Scientist: The target is the internalin G-like protein from Hathewaya histolytica: MDWRYIENAKLKEFNFISKKIIDNDITVYTKMPNLEILQFPSNFYTTEQITWLVAKLPNVRGYALRPYIYFERKNGDEFASTLICGKRKPFIYHVDDKQKRRIQRCILKFNDLVDKYRNNPTIIPPT

The starting antibody Fv, numbered sequentially along each chain, is: VH: QVQLQQSGAELVKPGASVKISCKASGYTFTYFYINWVKQRPGKGLEWIGQIDAGNGDTNYNGKFKGKATLTADKSSSTAYMQFSSLTSEDSAVYFCARADPLNPRYFDYWGQGTTLTVSS VL: DIQMTQTTSSLSASLGDRVSISCRASQDVVAILNWYQQKPDGTVKLLIHYVRLRQSGVPSRFSGSGFGTDYSLTITNLEQEDIATYFCQQAYDKPFTFGAGTKLEIK

Modelled complex:
């Protein structure tokens, strides 16, 4: 799919699940004045791209527009688990303090990047 | 602009029932959760439960399960919390608060609070 | 249930000061830790979620920090409008739980 043809579209929700969409221009979403929901696979964009989107689209909701996705324990599970959002980011079981600290470092890095993009609006968008 | 407007203060007798309302405006009511929170002086804030305004699904703090009943009316964009068999321990300020199901770990907008006084 | 402890129930500070409000969890809450402000009129608003992420419209003089079980909210350059009670909240595990609050007065 070519994102260039959806600029200024009046969509309220944009959702895709395919890794075969190849246009890397995340700025297209800032040109959708009615956008309320943006959905994509949690591993589609890099942490830098996700944090830029969070900084620039404060009123847009999305499942992957956060540092991680937490999964509560289900019947028979020994541990809760966390999927870190971002390209090539891990799925982590909450087995011990080491893994919990690993998750917390990812959250802090995510937060630092959001602050960076909020405080420096002229930074070139990550590709 | 997102607003949650709660019903007015209630003075009720022990053993009675009360129904507190929370009317939403400025957003699509059925896309969000409504949470309910109890505030007693010195006891801080207690989460009562949440309701999915779109499908009616509820999740309760075990302390309040069987005591509080959460409902939502889509046509009026209003969430309700009903208590029955009230005691003096139920005297508190009660808040409704919105959460996004796509990021449900914080409450982004709160109602103004409803004071409930249970006295004989 | 995860207990949230704010050991300081009230603080007094001067305009322009820096203050920090502490919050401790009974177990690791994996940075799912939020801060709310309740004004004297009773109104509540979200200040910060996920330890450090400020809500839109919250001044940069509010900042959060913490790791594991120990968290804090820092307010710099105190202004009159900062008179409020501040609550921490964990949302790692249900039931969601709050600290008892820290009341800030400016004198």
């Amino acid at each position: 799919m070519d994102w260039r043809y959806i600029e200024n579209a009046k969509l309220k929700e944009f959702n895709f699940i395919s890794k075969k969409i190849i246009d890397n221009d995340i700025t297209v979403y800032t040109k959708m004045p009615n956008l309320e929901i943006l959905q994509f696979p949690s591993n589609f964009y890099t942490t830098e791209q996700i944090t830029w989107l969070v900084a620039k689209l404060p009123n847009v909701r999305g499942y992957a527009l956060r540092p991680y996705i937490y999964f509560e324990r289900k019947n028979g599970d020994e541990f809760a688990s966390t999927l870190i959002c971002g390209k090539r980011k891990p799925f982590i079981y909450h087995v011990d303090d080491k893994q919990k600290r690993r998750i917390q470092r990812c959250i802090l890095k995510f937060n630092d990047l959001v602050d960076k993009y909020r405080n420096n609006p002229t930074i070139i968008p990550p590709t | 602009q997102v607003q949650l407007q709660q019903s007015g203060a209630e003075l009720v007798k022990p053993g009675a029932s009360v129904k507190i309302s929370c009317k939403a405006s400025g957003y699509t009511f059925t896309y969000f959760y409504i949470n309910w929170v109890k505030q007693r002086p010195g006891k801080g804030l207690e989460w009562i439960g949440q309701i999915d305004a779109g499908n009616g699904d509820t999740n309760y703090n075990g302390k309040f399960k069987g005591k509080a009943t959460l409902t939502a009316d889509k046509s009026s964009s209003t969430a309700y919390m009903q208590f029955s068999s009230l005691t003096s321990e139920d005297s508190a300020v009660y808040f409704c608060a919105r959460a996004d199901p796509l990021n449900p770990r914080y409450f982004d907008y709160w109602g103004q609070g409803t004071t409930l006084t249970v006295s004989s | 249930d995860i207990q949230m402890t704010q050991t300081t129930s009230s603080l007094s500070a001067s305009l322009g000061d820096r203050v920090s409000i502490s919050c401790r969890a009974s177990q690791d809450v994996v940075a799912i830790l939020n801060w709310y402000q309740q004004k004297p009129d009773g109104t509540v608003k979200l200040l910060i979620h996920y330890v450090r992420l400020r809500q839109s419209g919250v001044p940069s003089r509010f900042s959060g920090s913490g790791f594991g079980t120990d968290y804090s909210l820092t307010i710099t350059n105190l202004e009159q409008e900062d008179i409020a009670t501040y609550f921490c909240q964990q949302a790692y595990d249900k039931p969601f739980t709050f600290g008892a609050g820290t009341k800030l007065e400016i004198k």

Colleague: The structures are computed, so every effect on binding is a prediction rather than a measurement.

Scientist: What does heavy F32Y do?

Colleague: The modelled interaction gets weaker, so the starting design stays. In CDR-H1, heavy Phe32 rests against target Arg61. Tyrosine adds only a hydroxyl, but its placement is too uncertain to explain the loss.

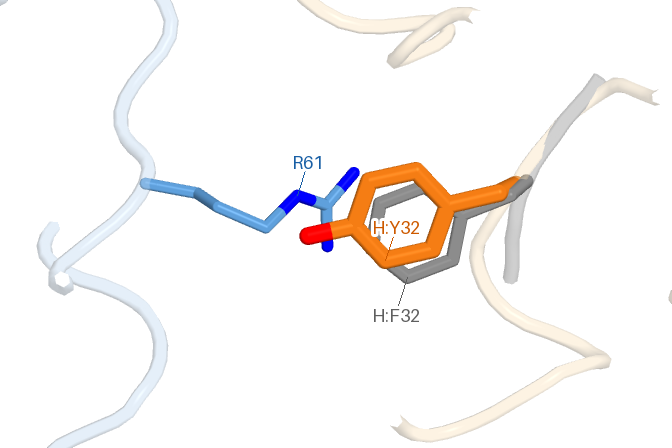
Heavy F32Y near target Arg61, with the old side chain gray, the new one orange and the target blue. These views use one predicted model apiece and draw its polar contacts as dashes; the description keeps to bonds found in a majority of the models.

Scientist: And light R52N, in CDR-L2?

Colleague: It scores above the start and becomes the best design so far. Arginine forms salt bridges with target Asp112 and Asp115. Asparagine trades those for hydrogen bonds to target Asn111 and Asp112, and light Val51 now meets target Leu108. A shorter polar side chain may let the loop settle against this helix.

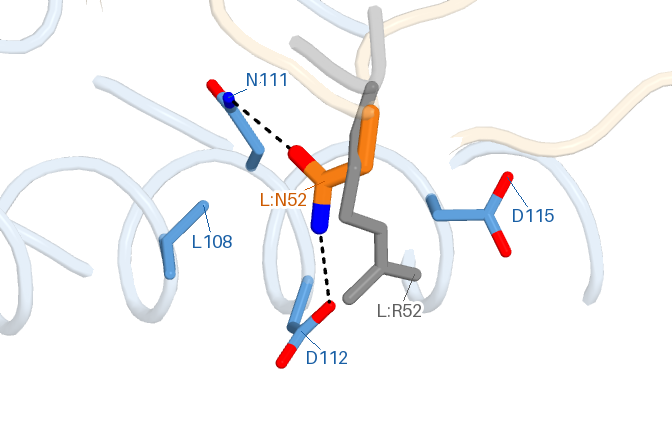
Light R52N beside target Leu108, Asn111, Asp112 and Asp115.

Scientist: How about heavy N103D + light D28Y?

Colleague: The modelled interaction gets stronger, and both edits carry forward. In CDR-H3, heavy Asp103 adds a salt bridge to the existing contact with target Arg66. In CDR-L1, tyrosine removes a negative charge near target Asp97 and exchanges a hydrogen bond to target Gln104 for one to Arg101. Either edit could account for the gain.

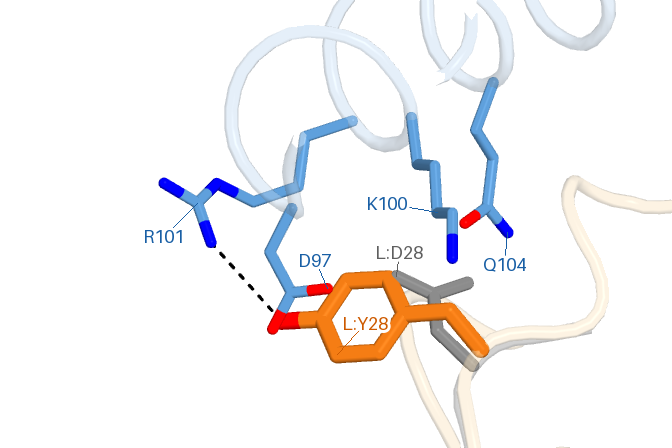
Light D28Y with target Asp97, Lys100, Arg101 and Gln104.

Scientist: What comes of heavy Y33M?

Colleague: The candidate scores about level with the best design so far and is not kept. Neither side chain makes lasting contact with the target from this CDR-H1 position.

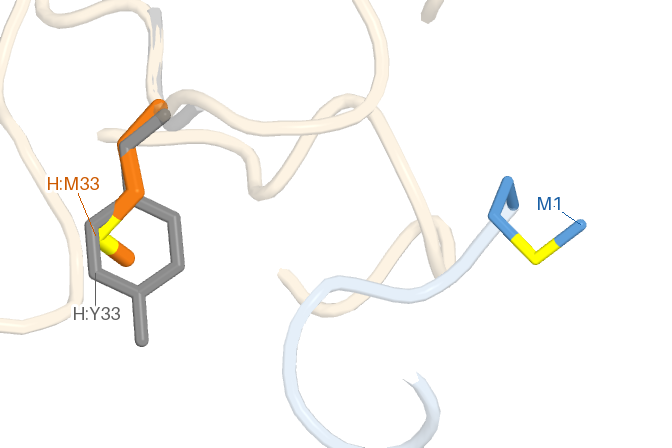
Heavy Y33M and target Met1.

Scientist: And heavy D52G + L102I + D103T?

Colleague: That scores below the best design so far and is dropped. Heavy position 52 has no stable contact either way. Heavy Ile102 loses leucine's contact with target Gly62, while heavy Thr103 only grazes target Arg66. Losing the salt bridge there is a plausible cost, though it is not isolated.

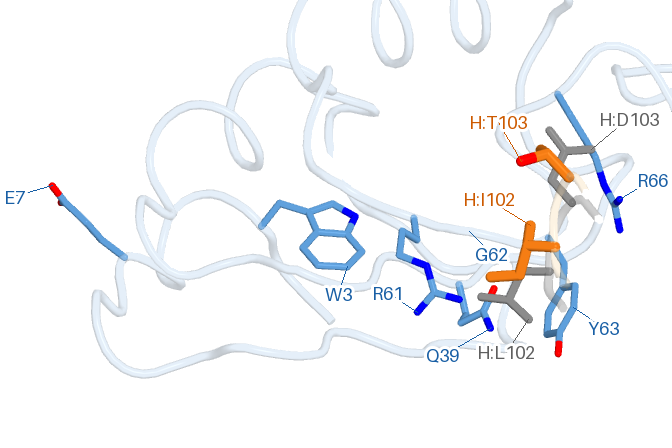
Heavy L102I + D103T near target Arg61, Gly62, Tyr63 and Arg66.

Scientist: What happens with heavy D103H + light Y92G?

Colleague: The modelled interaction gets much weaker, so neither stays. Histidine touches target Arg66 without the salt bridge. In CDR-L3, glycine retains the backbone hydrogen bond to target Tyr70, but loses the ring's packing against Tyr70 and His94 and the hydrogen bond to His94. Both edits may contribute.

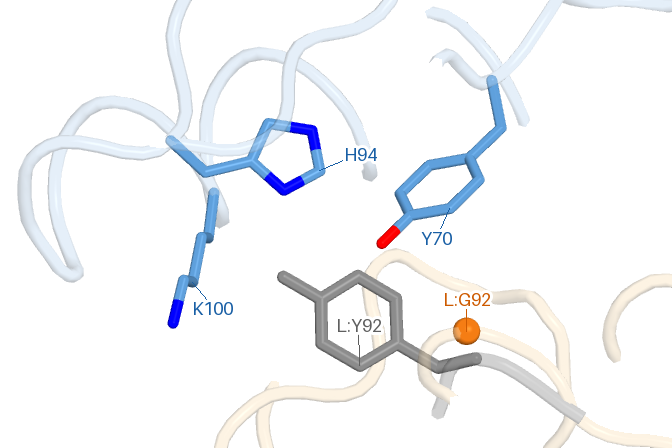
Light Y92G with target Tyr70, His94 and Lys100.

Scientist: How does heavy Y33R + D100H fare?

Colleague: It scores below the best design so far and is set aside. Heavy Arg33 finds no steady partner. Heavy His100 loses aspartate's salt bridge to target Arg61, and heavy Leu102 comes away from target Arg61, Gly62 and Tyr63. New CDR-H1 contacts with target Glu36 apparently do not compensate.

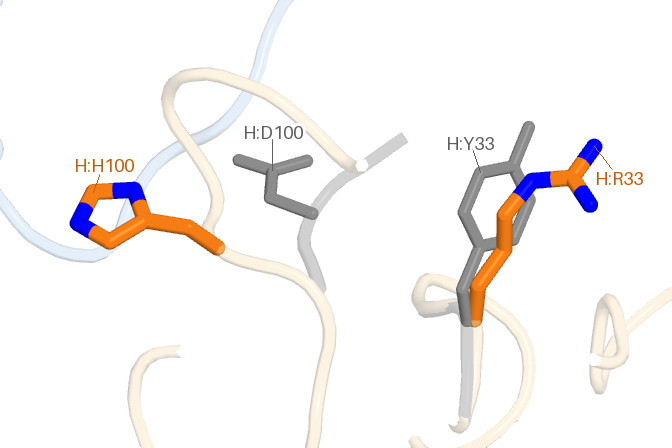
Heavy Y33R + D100H, with the old binder laid onto the new pose and no target residue close enough to draw.

Scientist: And light Y28E?

Colleague: The modelled interaction is about unchanged, so tyrosine stays. Glutamate also lies against target Asp97, Lys100 and Arg101. Its salt bridge to Arg101 may offset repulsion from Asp97, suggesting that reaching this arginine matters more than having a ring.

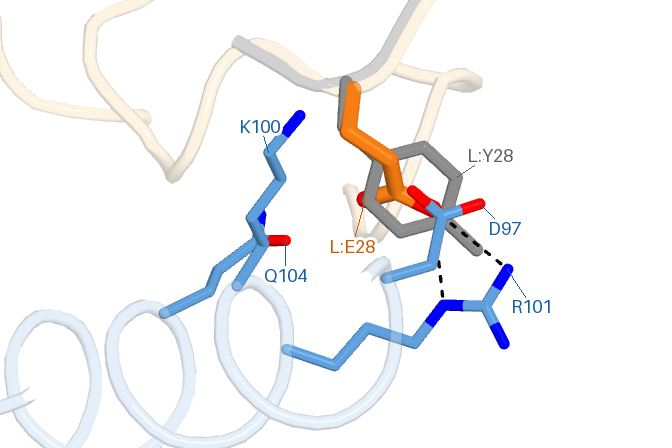
Light Y28E beside target Asp97, Lys100, Arg101 and Gln104.

Scientist: What about light V30W + Y92I?

Colleague: This candidate falls far below the best design so far and is discarded. Light Trp30 reaches target His94 but gives up valine's contact with Ile103. Light Ile92 keeps only the packing against target Tyr70, and light Tyr28 loses its hydrogen bond to target Arg101. The bulky tryptophan may displace its neighbours, but the edits cannot be separated.

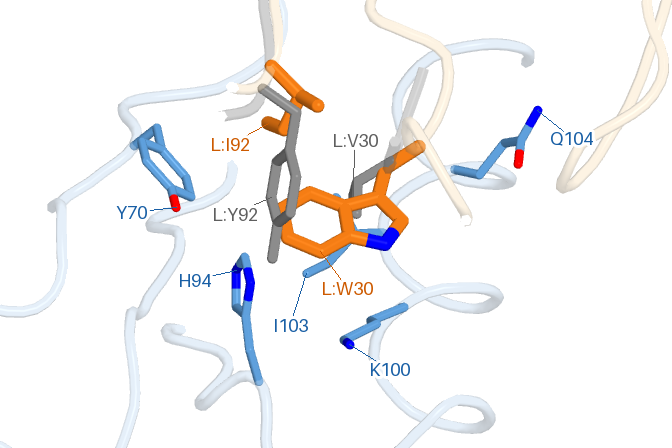
Light V30W + Y92I near target Tyr70, His94, Lys100 and Ile103.

Scientist: And light Y92N alone?

Colleague: The modelled interaction weakens, and tyrosine remains. Asparagine holds no lasting contact, whereas tyrosine packs against and hydrogen-bonds to target Tyr70 and His94. Those rings seem to want a broader partner.

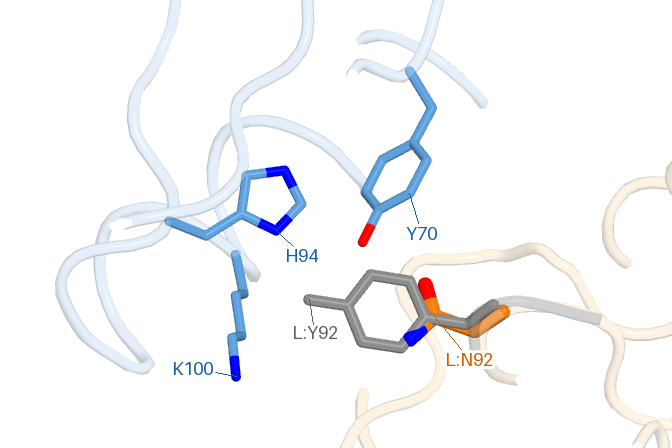
Light Y92N with target Tyr70, His94 and Lys100.

Scientist: What does heavy L102F + light L53A + light Y92F give?

Colleague: It scores above the best design so far, and all three edits carry forward. Heavy Phe102 keeps leucine's contacts and also reaches target Ile37. Light Ala53 still touches target Asn111 but loses Val114. Light Phe92 packs against target Tyr70 and His94 without tyrosine's hydrogen bonds, suggesting they are dispensable. The wider hydrophobic contact of heavy Phe102 may help, but no candidate isolates it.

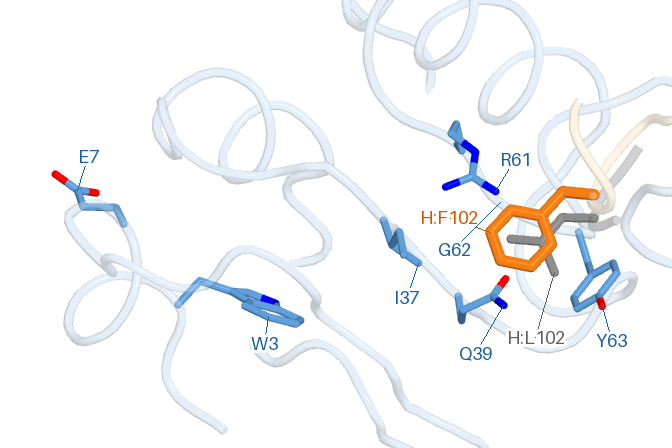
Heavy L102F among target Ile37, Arg61, Gly62 and Tyr63.

Scientist: How about light V51R?

Colleague: The modelled interaction gets much weaker, so valine stays. Both residues touch target Leu108, but with arginine, light Ala31 leaves target Ile107 and light Tyr28 loses its hydrogen bond to target Arg101. A long, charged side chain at this hydrophobic spot may unsettle neighbouring CDR-L1.

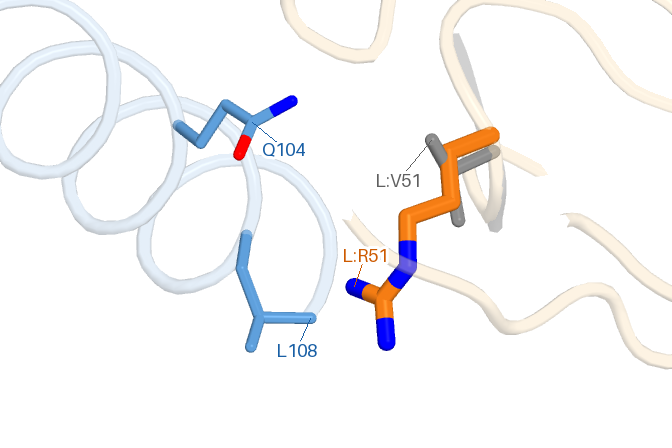
Light V51R beside target Gln104 and Leu108.

Scientist: And heavy F102D + light Y28F?

Colleague: The pair scores below the best design so far and is not kept. Heavy Asp102 gains a salt bridge to target Arg61 and a hydrogen bond to Gln39, but loses Ile37. Light Phe28 keeps its packing but lacks the hydroxyl to bond with target Arg101. The new polar contacts may not repay those losses and the cost of shedding water.

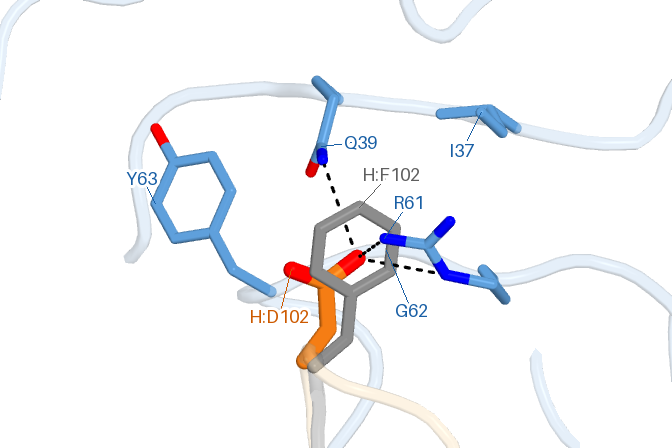
Heavy F102D with target Ile37, Gln39, Arg61, Gly62 and Tyr63.

Scientist: What follows from heavy D100Q + light A31L?

Colleague: A much weaker modelled interaction, so both are dropped. Glutamine touches target Arg61 but cannot form the salt bridge. Leucine meets target Gln104 and Ile107 just as alanine does, while light Tyr50 loses its hydrogen bond to target Tyr68. Lost charge pairing, added bulk or both could be responsible.

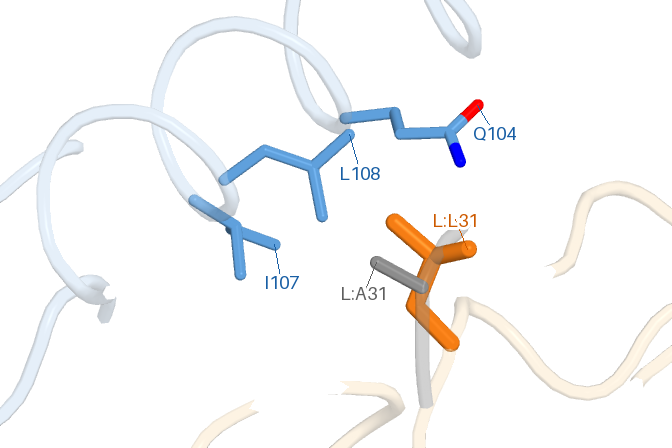
Light A31L near target Gln104, Ile107 and Leu108.

Scientist: And heavy D103N + light Y28W + light R54I?

Colleague: It scores below the best design so far, which stands. Heavy Asn103 gives up the salt bridge to target Arg66. Light Ile54 replaces the one to target Asp115 with a backbone hydrogen bond to Arg118. Light Trp28 loses contact with target Asp97 and the hydrogen bond to Arg101. Any of these could matter.

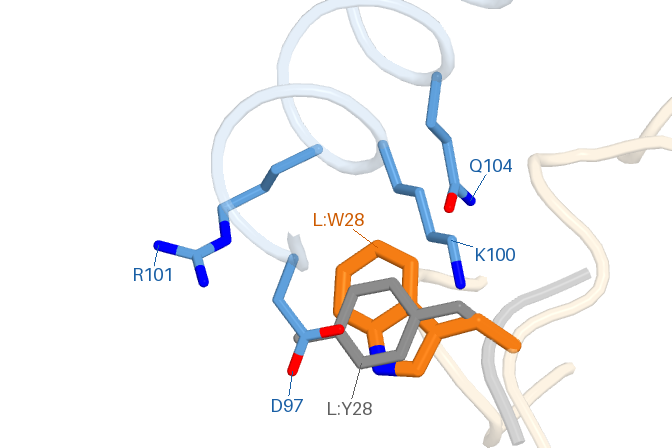
Light Y28W with target Asp97, Lys100, Arg101 and Gln104.

Scientist: What about light I32F + V51I?

Colleague: It scores about level and is not adopted. Light Phe32 adds target Tyr70 to the Tyr68 contact, and light Ile51 adds target Gln104 to Leu108. However, heavy Phe102 loses target Tyr63 and light Tyr28 loses its hydrogen bond to target Arg101, so gains and losses may cancel.

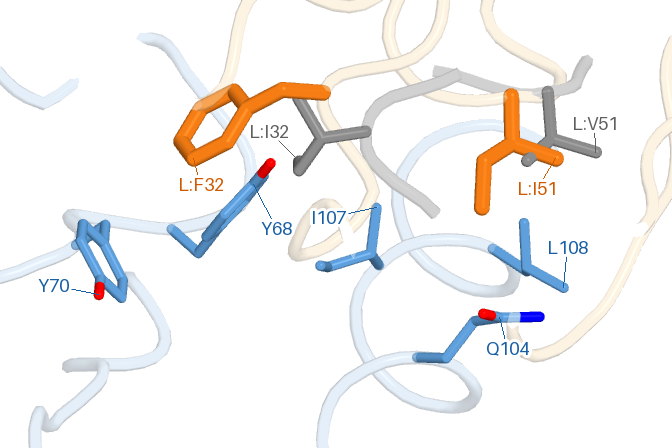
Light I32F + V51I near target Tyr68, Tyr70, Gln104 and Leu108.

Scientist: Which design is best overall?

Colleague: The one combining heavy L102F + N103D with light D28Y + R52N + L53A + Y92F, which scores far above the start: VH: QVQLQQSGAELVKPGASVKISCKASGYTFTYFYINWVKQRPGKGLEWIGQIDAGNGDTNYNGKFKGKATLTADKSSSTAYMQFSSLTSEDSAVYFCARADPFDPRYFDYWGQGTTLTVSS VL: DIQMTQTTSSLSASLGDRVSISCRASQYVVAILNWYQQKPDGTVKLLIHYVNARQSGVPSRFSGSGFGTDYSLTITNLEQEDIATYFCQQAFDKPFTFGAGTKLEIK

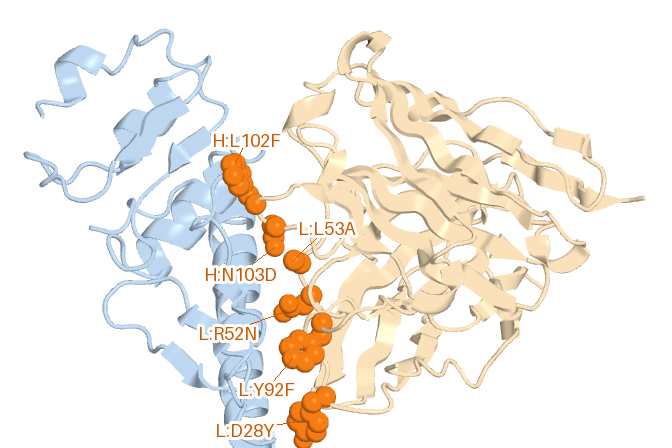
The final complex, with the target pale blue, the binder pale orange and the changed side chains as orange spheres.

Scientist: What does this target want from a binder?

Colleague: On the heavy chain, the predictions favor aspartates at 100 and 103, facing target Arg61 and Arg66, with a large hydrophobic residue at 102. That evidence all comes from combined edits.

On the light chain, they favor an aromatic ring at 92 against target Tyr70 and His94, and a short polar residue at 52 for target Asn111 and Asp112. Light position 28 suits tyrosine or glutamate, which both bond to target Arg101, and 51 suits valine or perhaps isoleucine against target Leu108.

They argue against arginine at light 51, tyrosine at heavy 32 and removing the ring at light 92. Less certainly, they disfavor neutralizing those heavy aspartates or adding bulk at light 30 and 31.